# Shaping a minibinder for a gamma carbonic anhydrase family protein

An arginine sat on a strand of the target, offering both a long stem to pack against and a charged tip for hydrogen bonds, with several hydrophobic residues nearby. The target was a bacterial gamma carbonic anhydrase family protein, and its partner was a 68-residue minibinder. Nothing here was measured: the structures and binding effects were a prediction model's presumably sensible guesses.

Target sequence: MESDHSINQRLEKYLKQEPTIGEGVYIARSAVVFGAVTLGKQSSVWYNAVLRGDIHEIVVGEGTNIQDNAVLHIADDFGCYIGDYVTVGHSAVVHACRVGDETLVGMGATILDGALVGNQCIIGANALVKQGQEIADGSMAVGSPARVIRKLTDEERAGLKDWATKYVKNAAYCLKHGINVGGPLPTS

Starting binder: SNLNDEEYIEMMGKLFDFYLEYMKAKKEGKENAEAIQKQLDFFVEQFGLKSKEELIEFMESQFGYMGQ

Each candidate made two mutations in the parent sequence, meaning the best binder up to that point.

## The tail loop and helix 1

The first candidate changed Y to R at position 65 and M to F at position 66, in the binder's tail. Y65 had rested against target M107 and A125, and M66 against target L104, I122 and M140. When binding was evaluated, the pair was predicted to hurt it. No reliable pose emerged, though a charge may have suited this greasy surface poorly.

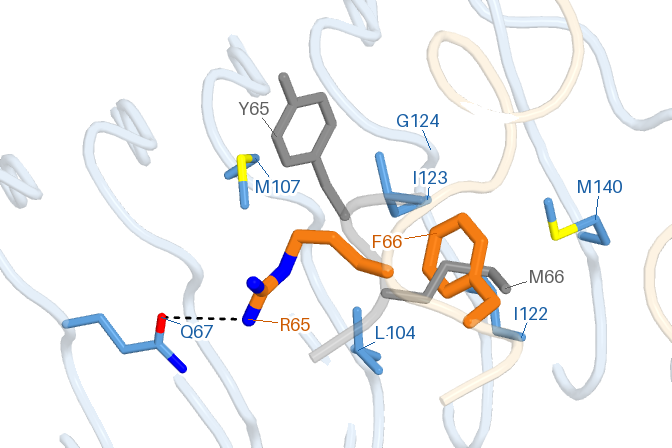
Y to R at position 65 and M to F at position 66, with old side chains gray, new ones orange, and target residues including L104, M107 and I122 blue. These views use one predicted model apiece and draw its polar contacts as dashes; some don't hold up in repeat predictions, and the text doesn't count them.

Next came G to D at position 13 and F to Q at position 16, on helix 1. G13 had grazed target I149 and R150, while F16 lay against target M140 and R150. Introduced into the parent sequence, these produced a predicted loss in binding. The binder's placement was uncertain; crowding at 13 and losing the ring at 16 were both plausible causes.

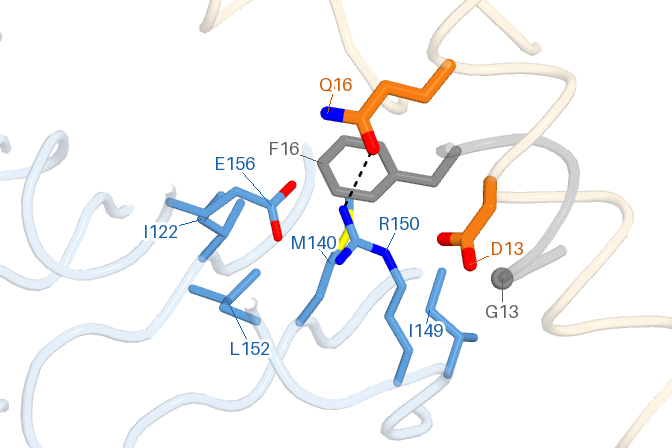
G to D at position 13 and F to Q at position 16, near target M140, I149 and R150.

Another candidate changed Y to I at position 65 and M to Y at position 66, replacing the residues that covered the target's M107 and L104 region. With these made, binding was likely to be comparable, and the parent sequence stayed. There was no trustworthy pose, but keeping both side chains largely hydrophobic may have made the swap tolerable.

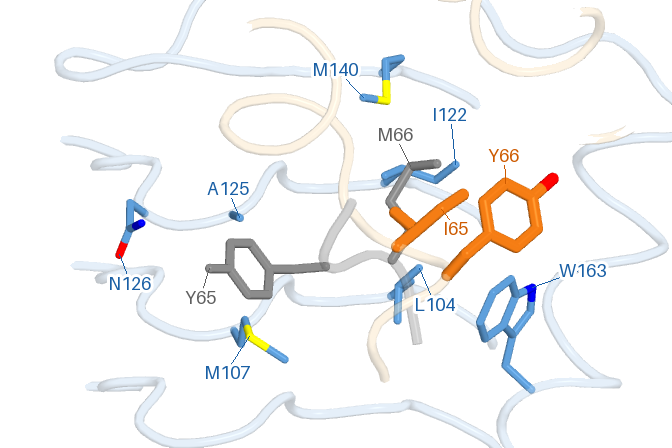
Y to I at position 65 and M to Y at position 66, overlaid on the parent pose beside target L104, M107 and I122.

On helix 1, D to S at position 17 came with E to L at position 21. D17 had formed a salt bridge with target R150 but also sat near the like-charged target E156; E21 had no lasting contact. Under these mutations, the modelled interface became much stronger, and this became the parent sequence.

Binder S17 now hydrogen-bonded to target R150, as did the backbone of binder G13. Serine probably kept a polar link while easing repulsion from the target's glutamate, although its share could not be separated from that of L21.

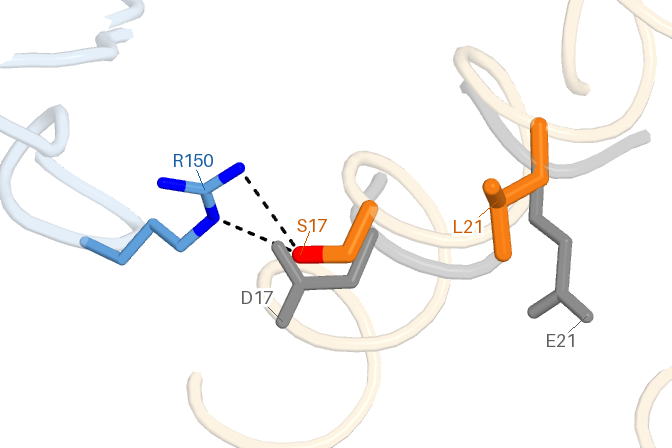
D to S at position 17 and E to L at position 21, with target R150.

## Helix 3 and its neighbours

F to K at position 63 was paired with Q to L at position 68. F63, on helix 3, had nestled against target M140, V142 and I149. Q68 had leaned on target M107 and made backbone hydrogen bonds to target H90 and Y167. On evaluation, predicted binding suffered badly, with no dependable pose. Putting lysine on a hydrophobic patch was a likely cost, though the tail mutation may have contributed.

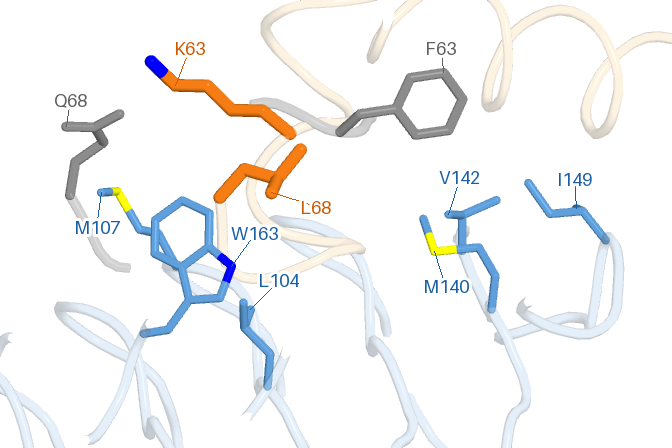
F to K at position 63 and Q to L at position 68, overlaid on the parent pose near target M107, M140, V142 and I149.

L to M at position 20 accompanied Q to N at position 62. L20 had packed against target E156, and Q62 had brushed target G124, A125, V142 and G143. Placed in the parent sequence, they brought a computed loss in binding. M20 only skimmed the glutamate, while N62 made a backbone-to-backbone hydrogen bond with target A125. The lost packing may have outweighed that bond.

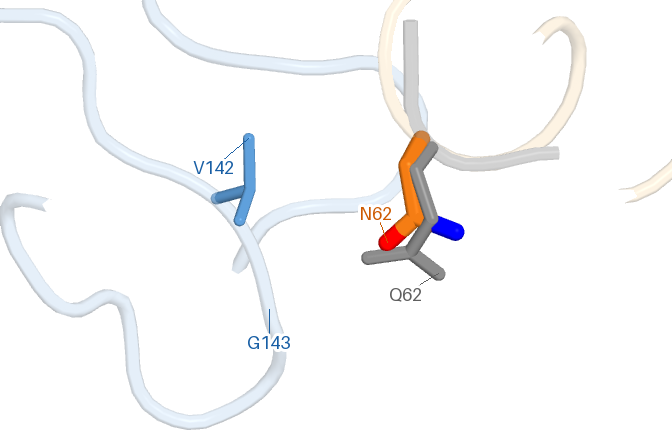
Q to N at position 62, beside target V142 and G143.

Then came F to W at position 16 and Y to D at position 65. In this parent, F16 touched target I122, M140 and R150, and Y65 touched target M107. With both made, binding was expected to be far poorer. The pose was unresolved; tryptophan may have been too bulky, or aspartate too polar for a methionine neighbour.

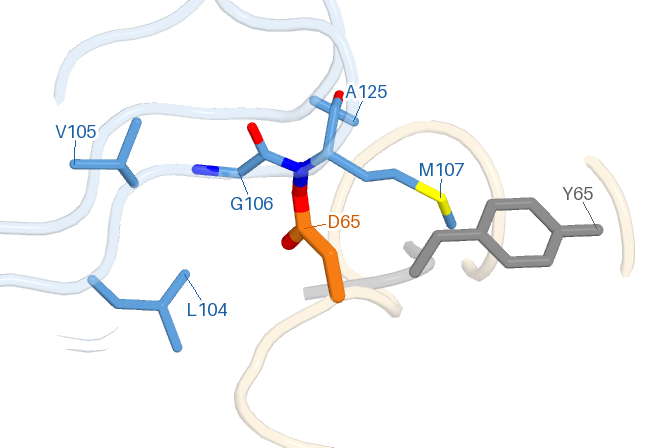
Y to D at position 65, near target L104, M107 and A125.

## Along the target's strands

D to N at position 5 and I to M at position 9 altered the start of helix 1. D5 had formed a salt bridge with target R147, and I9 had lain across target R147 and I149. Under this pair, the predicted interface became much weaker. No convincing pose remained, but asparagine lacked the bridging charge, and flexible methionine may have packed less snugly than isoleucine.

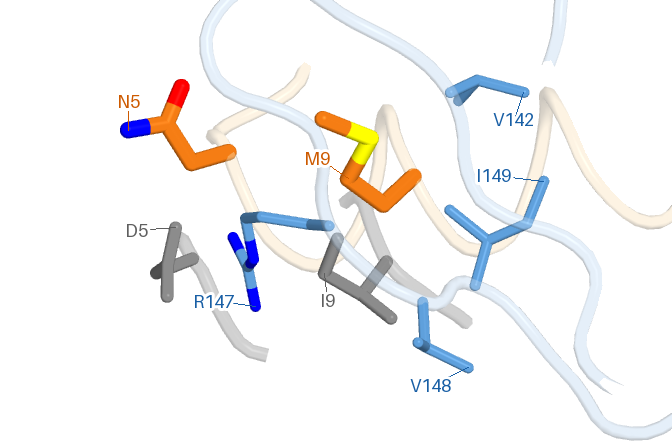
D to N at position 5 and I to M at position 9, beside target R147 and I149.

D to V at position 5 replaced the same partner of target R147, alongside G to Y at position 64, where glycine had lightly touched target A125. The evaluation predicted severe harm to binding and gave no clear placement. Valine could not form a salt bridge, and tyrosine may have hindered the turn out of helix 3.

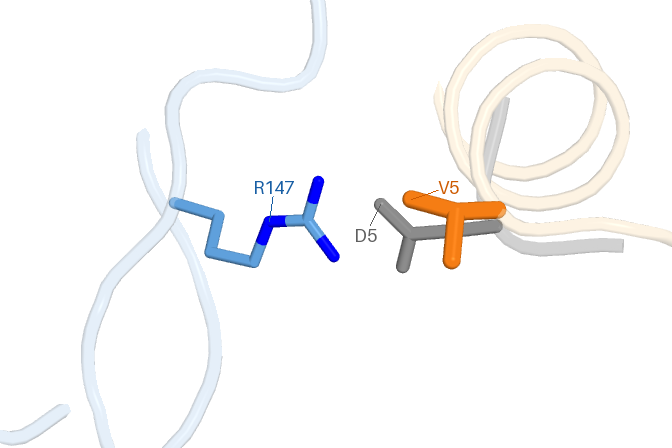
D to V at position 5, overlaid on the parent pose with target R147.

F to V at position 63 came with G to H at position 67. F63 had covered target M140, V142 and I149, while binder G67 had grazed target Q67, M107 and Y167. Introduced together, they produced a large predicted loss in binding, without a settled pose. Valine was perhaps too short to span the patch, or histidine too large for the tail.

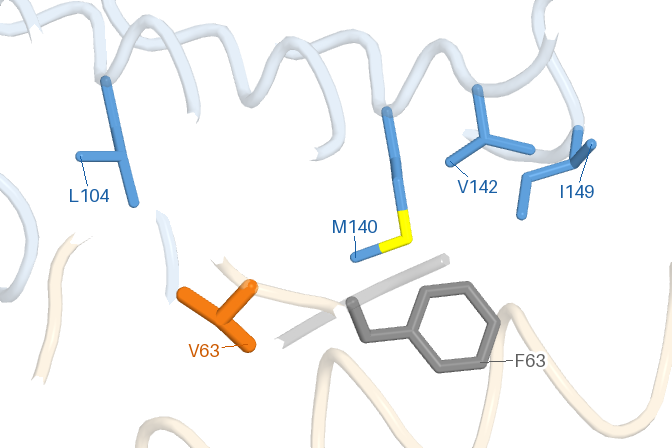
F to V at position 63, near target M140, V142 and I149.

D to E at position 5 was combined with G to W at position 13. D5 had paired with target R147, and the G13 backbone with target R150. With these substitutions, binding was likely to be much poorer. No firm pose showed why. Since glutamate kept the charge, suspicion fell mainly on tryptophan crowding the close approach between helix and strand.

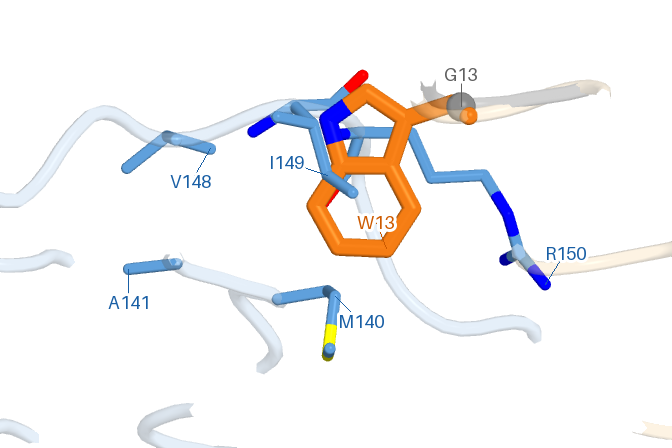
G to W at position 13, overlaid on the parent pose near target M140, I149 and R150.

## The surface under the tail

M to R at position 12 joined Y to H at position 65. M12 had rested on target I149, and Y65 on target M107. Under these mutations, the computed interface became far weaker. The binder could not be placed reliably, perhaps because both hydrophobic contacts had been handed to more polar residues.

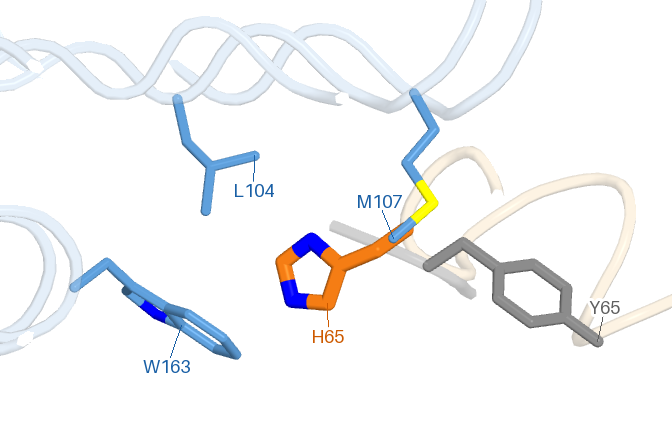
Y to H at position 65, overlaid on the parent pose beside target L104, M107 and W163.

S to W at position 17 and Y to M at position 65 replaced the serine bonded to target R150 and the ring on target M107. When evaluated, they were predicted to hurt binding greatly, leaving the pose uncertain. Methionine kept position 65 hydrophobic, so the bulk at 17 seemed the likelier cause, though neither was tested alone.

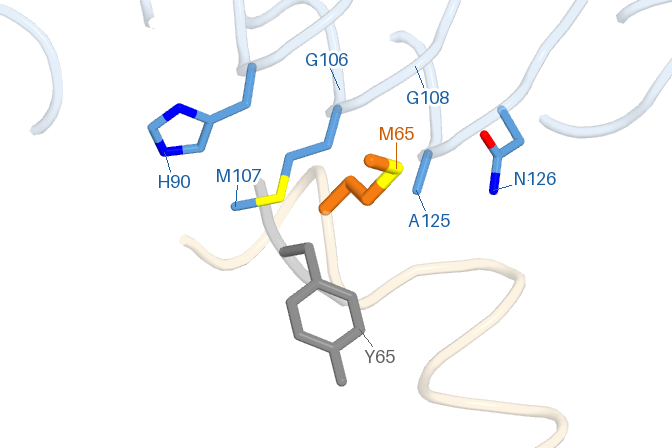
Y to M at position 65, overlaid on the parent pose near target H90, M107 and A125.

Y to L at position 65 came with Q to V at position 68. Both old residues had touched target M107, and Q68 had made backbone hydrogen bonds to target H90 and Y167. Introduced into the parent sequence, the pair produced a predicted gain in binding and was carried forward.

Binder L65 now packed against target L104, I122 and W163, while V68 only brushed target Q67 and Y167. The tail had apparently shifted, and leucine's fit on that hydrophobic surface may have more than repaid the lost hydrogen bonds.

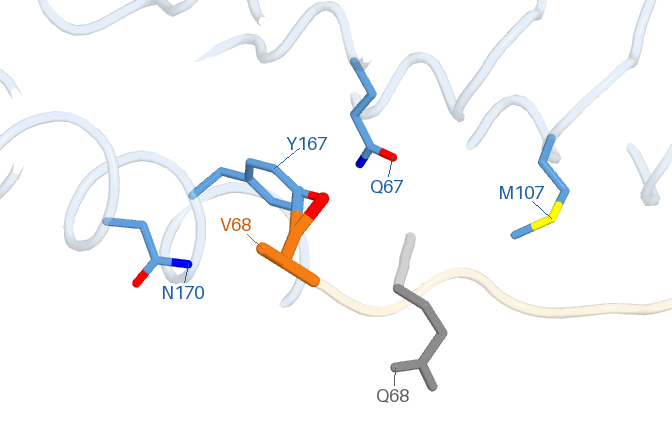
Q to V at position 68, near target Q67, M107 and Y167.

K to E at position 14 and M to E at position 66 changed residues that had no persistent target contact in this parent. With both made, binding was expected to be better, and they were kept. Neither glutamate held a contact, although binder V68 gained a backbone hydrogen bond to target K166. The contacts did not directly explain the gain; a change in tail position or longer-range charge effects were possibilities.

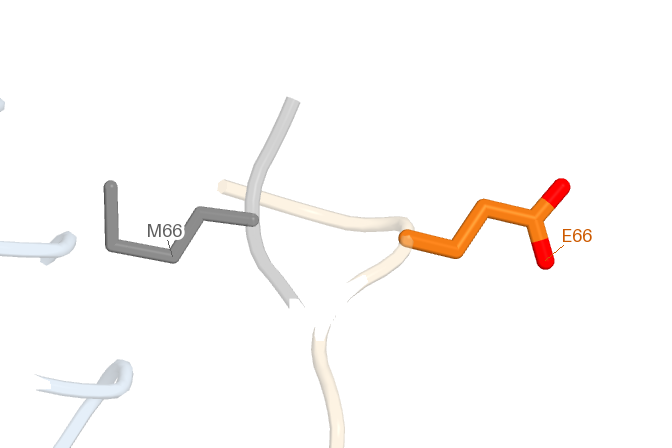
M to E at position 66, with the old binder overlaid on the new pose and no target residue near enough to draw.

## The whole interface

The best design carried S17, L21, L65, V68, E14 and E66. It was predicted to bind far better than the start, with a confidently modelled interface.

Final binder: SNLNDEEYIEMMGELFSFYLLYMKAKKEGKENAEAIQKQLDFFVEQFGLKSKEELIEFMESQFGLEGV

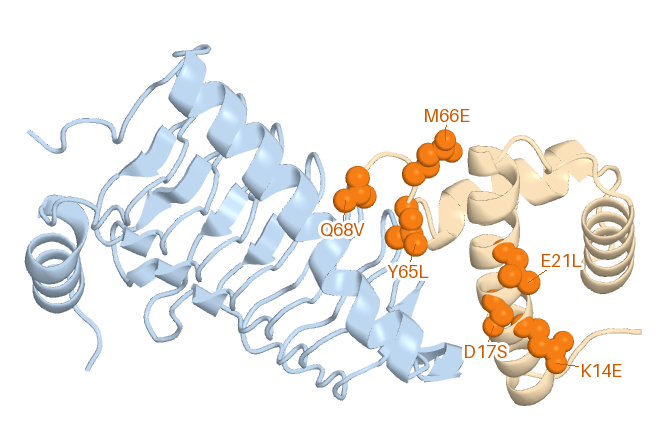
The final complex, with the target pale blue, the binder pale orange and side chains that differ from the start as orange spheres.

Because mutations came in pairs, the preferences of single positions remained inferences. Along binder helix 1, the predictions favored aspartate at 5 for target R147, hydrophobic I9 and M12 over target I149, and leucine at 20 against target E156. Target R150 was best served by glycine at 13, phenylalanine at 16 and a small, neutral hydrogen bonder at 17.

On helix 3, they favored phenylalanine at 63 across target M140, V142 and I149, with the Q62 backbone bonded to target A125. The preferred tail kept glycine at 64 and 67, had aliphatic residues at 65 and 68 against target L104 and W163, and made backbone hydrogen bonds to target H90 and K166. The predictions argued against bulk at binder positions 13 and 17, an acid close to target E156, and charged or strongly polar side chains at binder positions 12, 16, 63 and 65.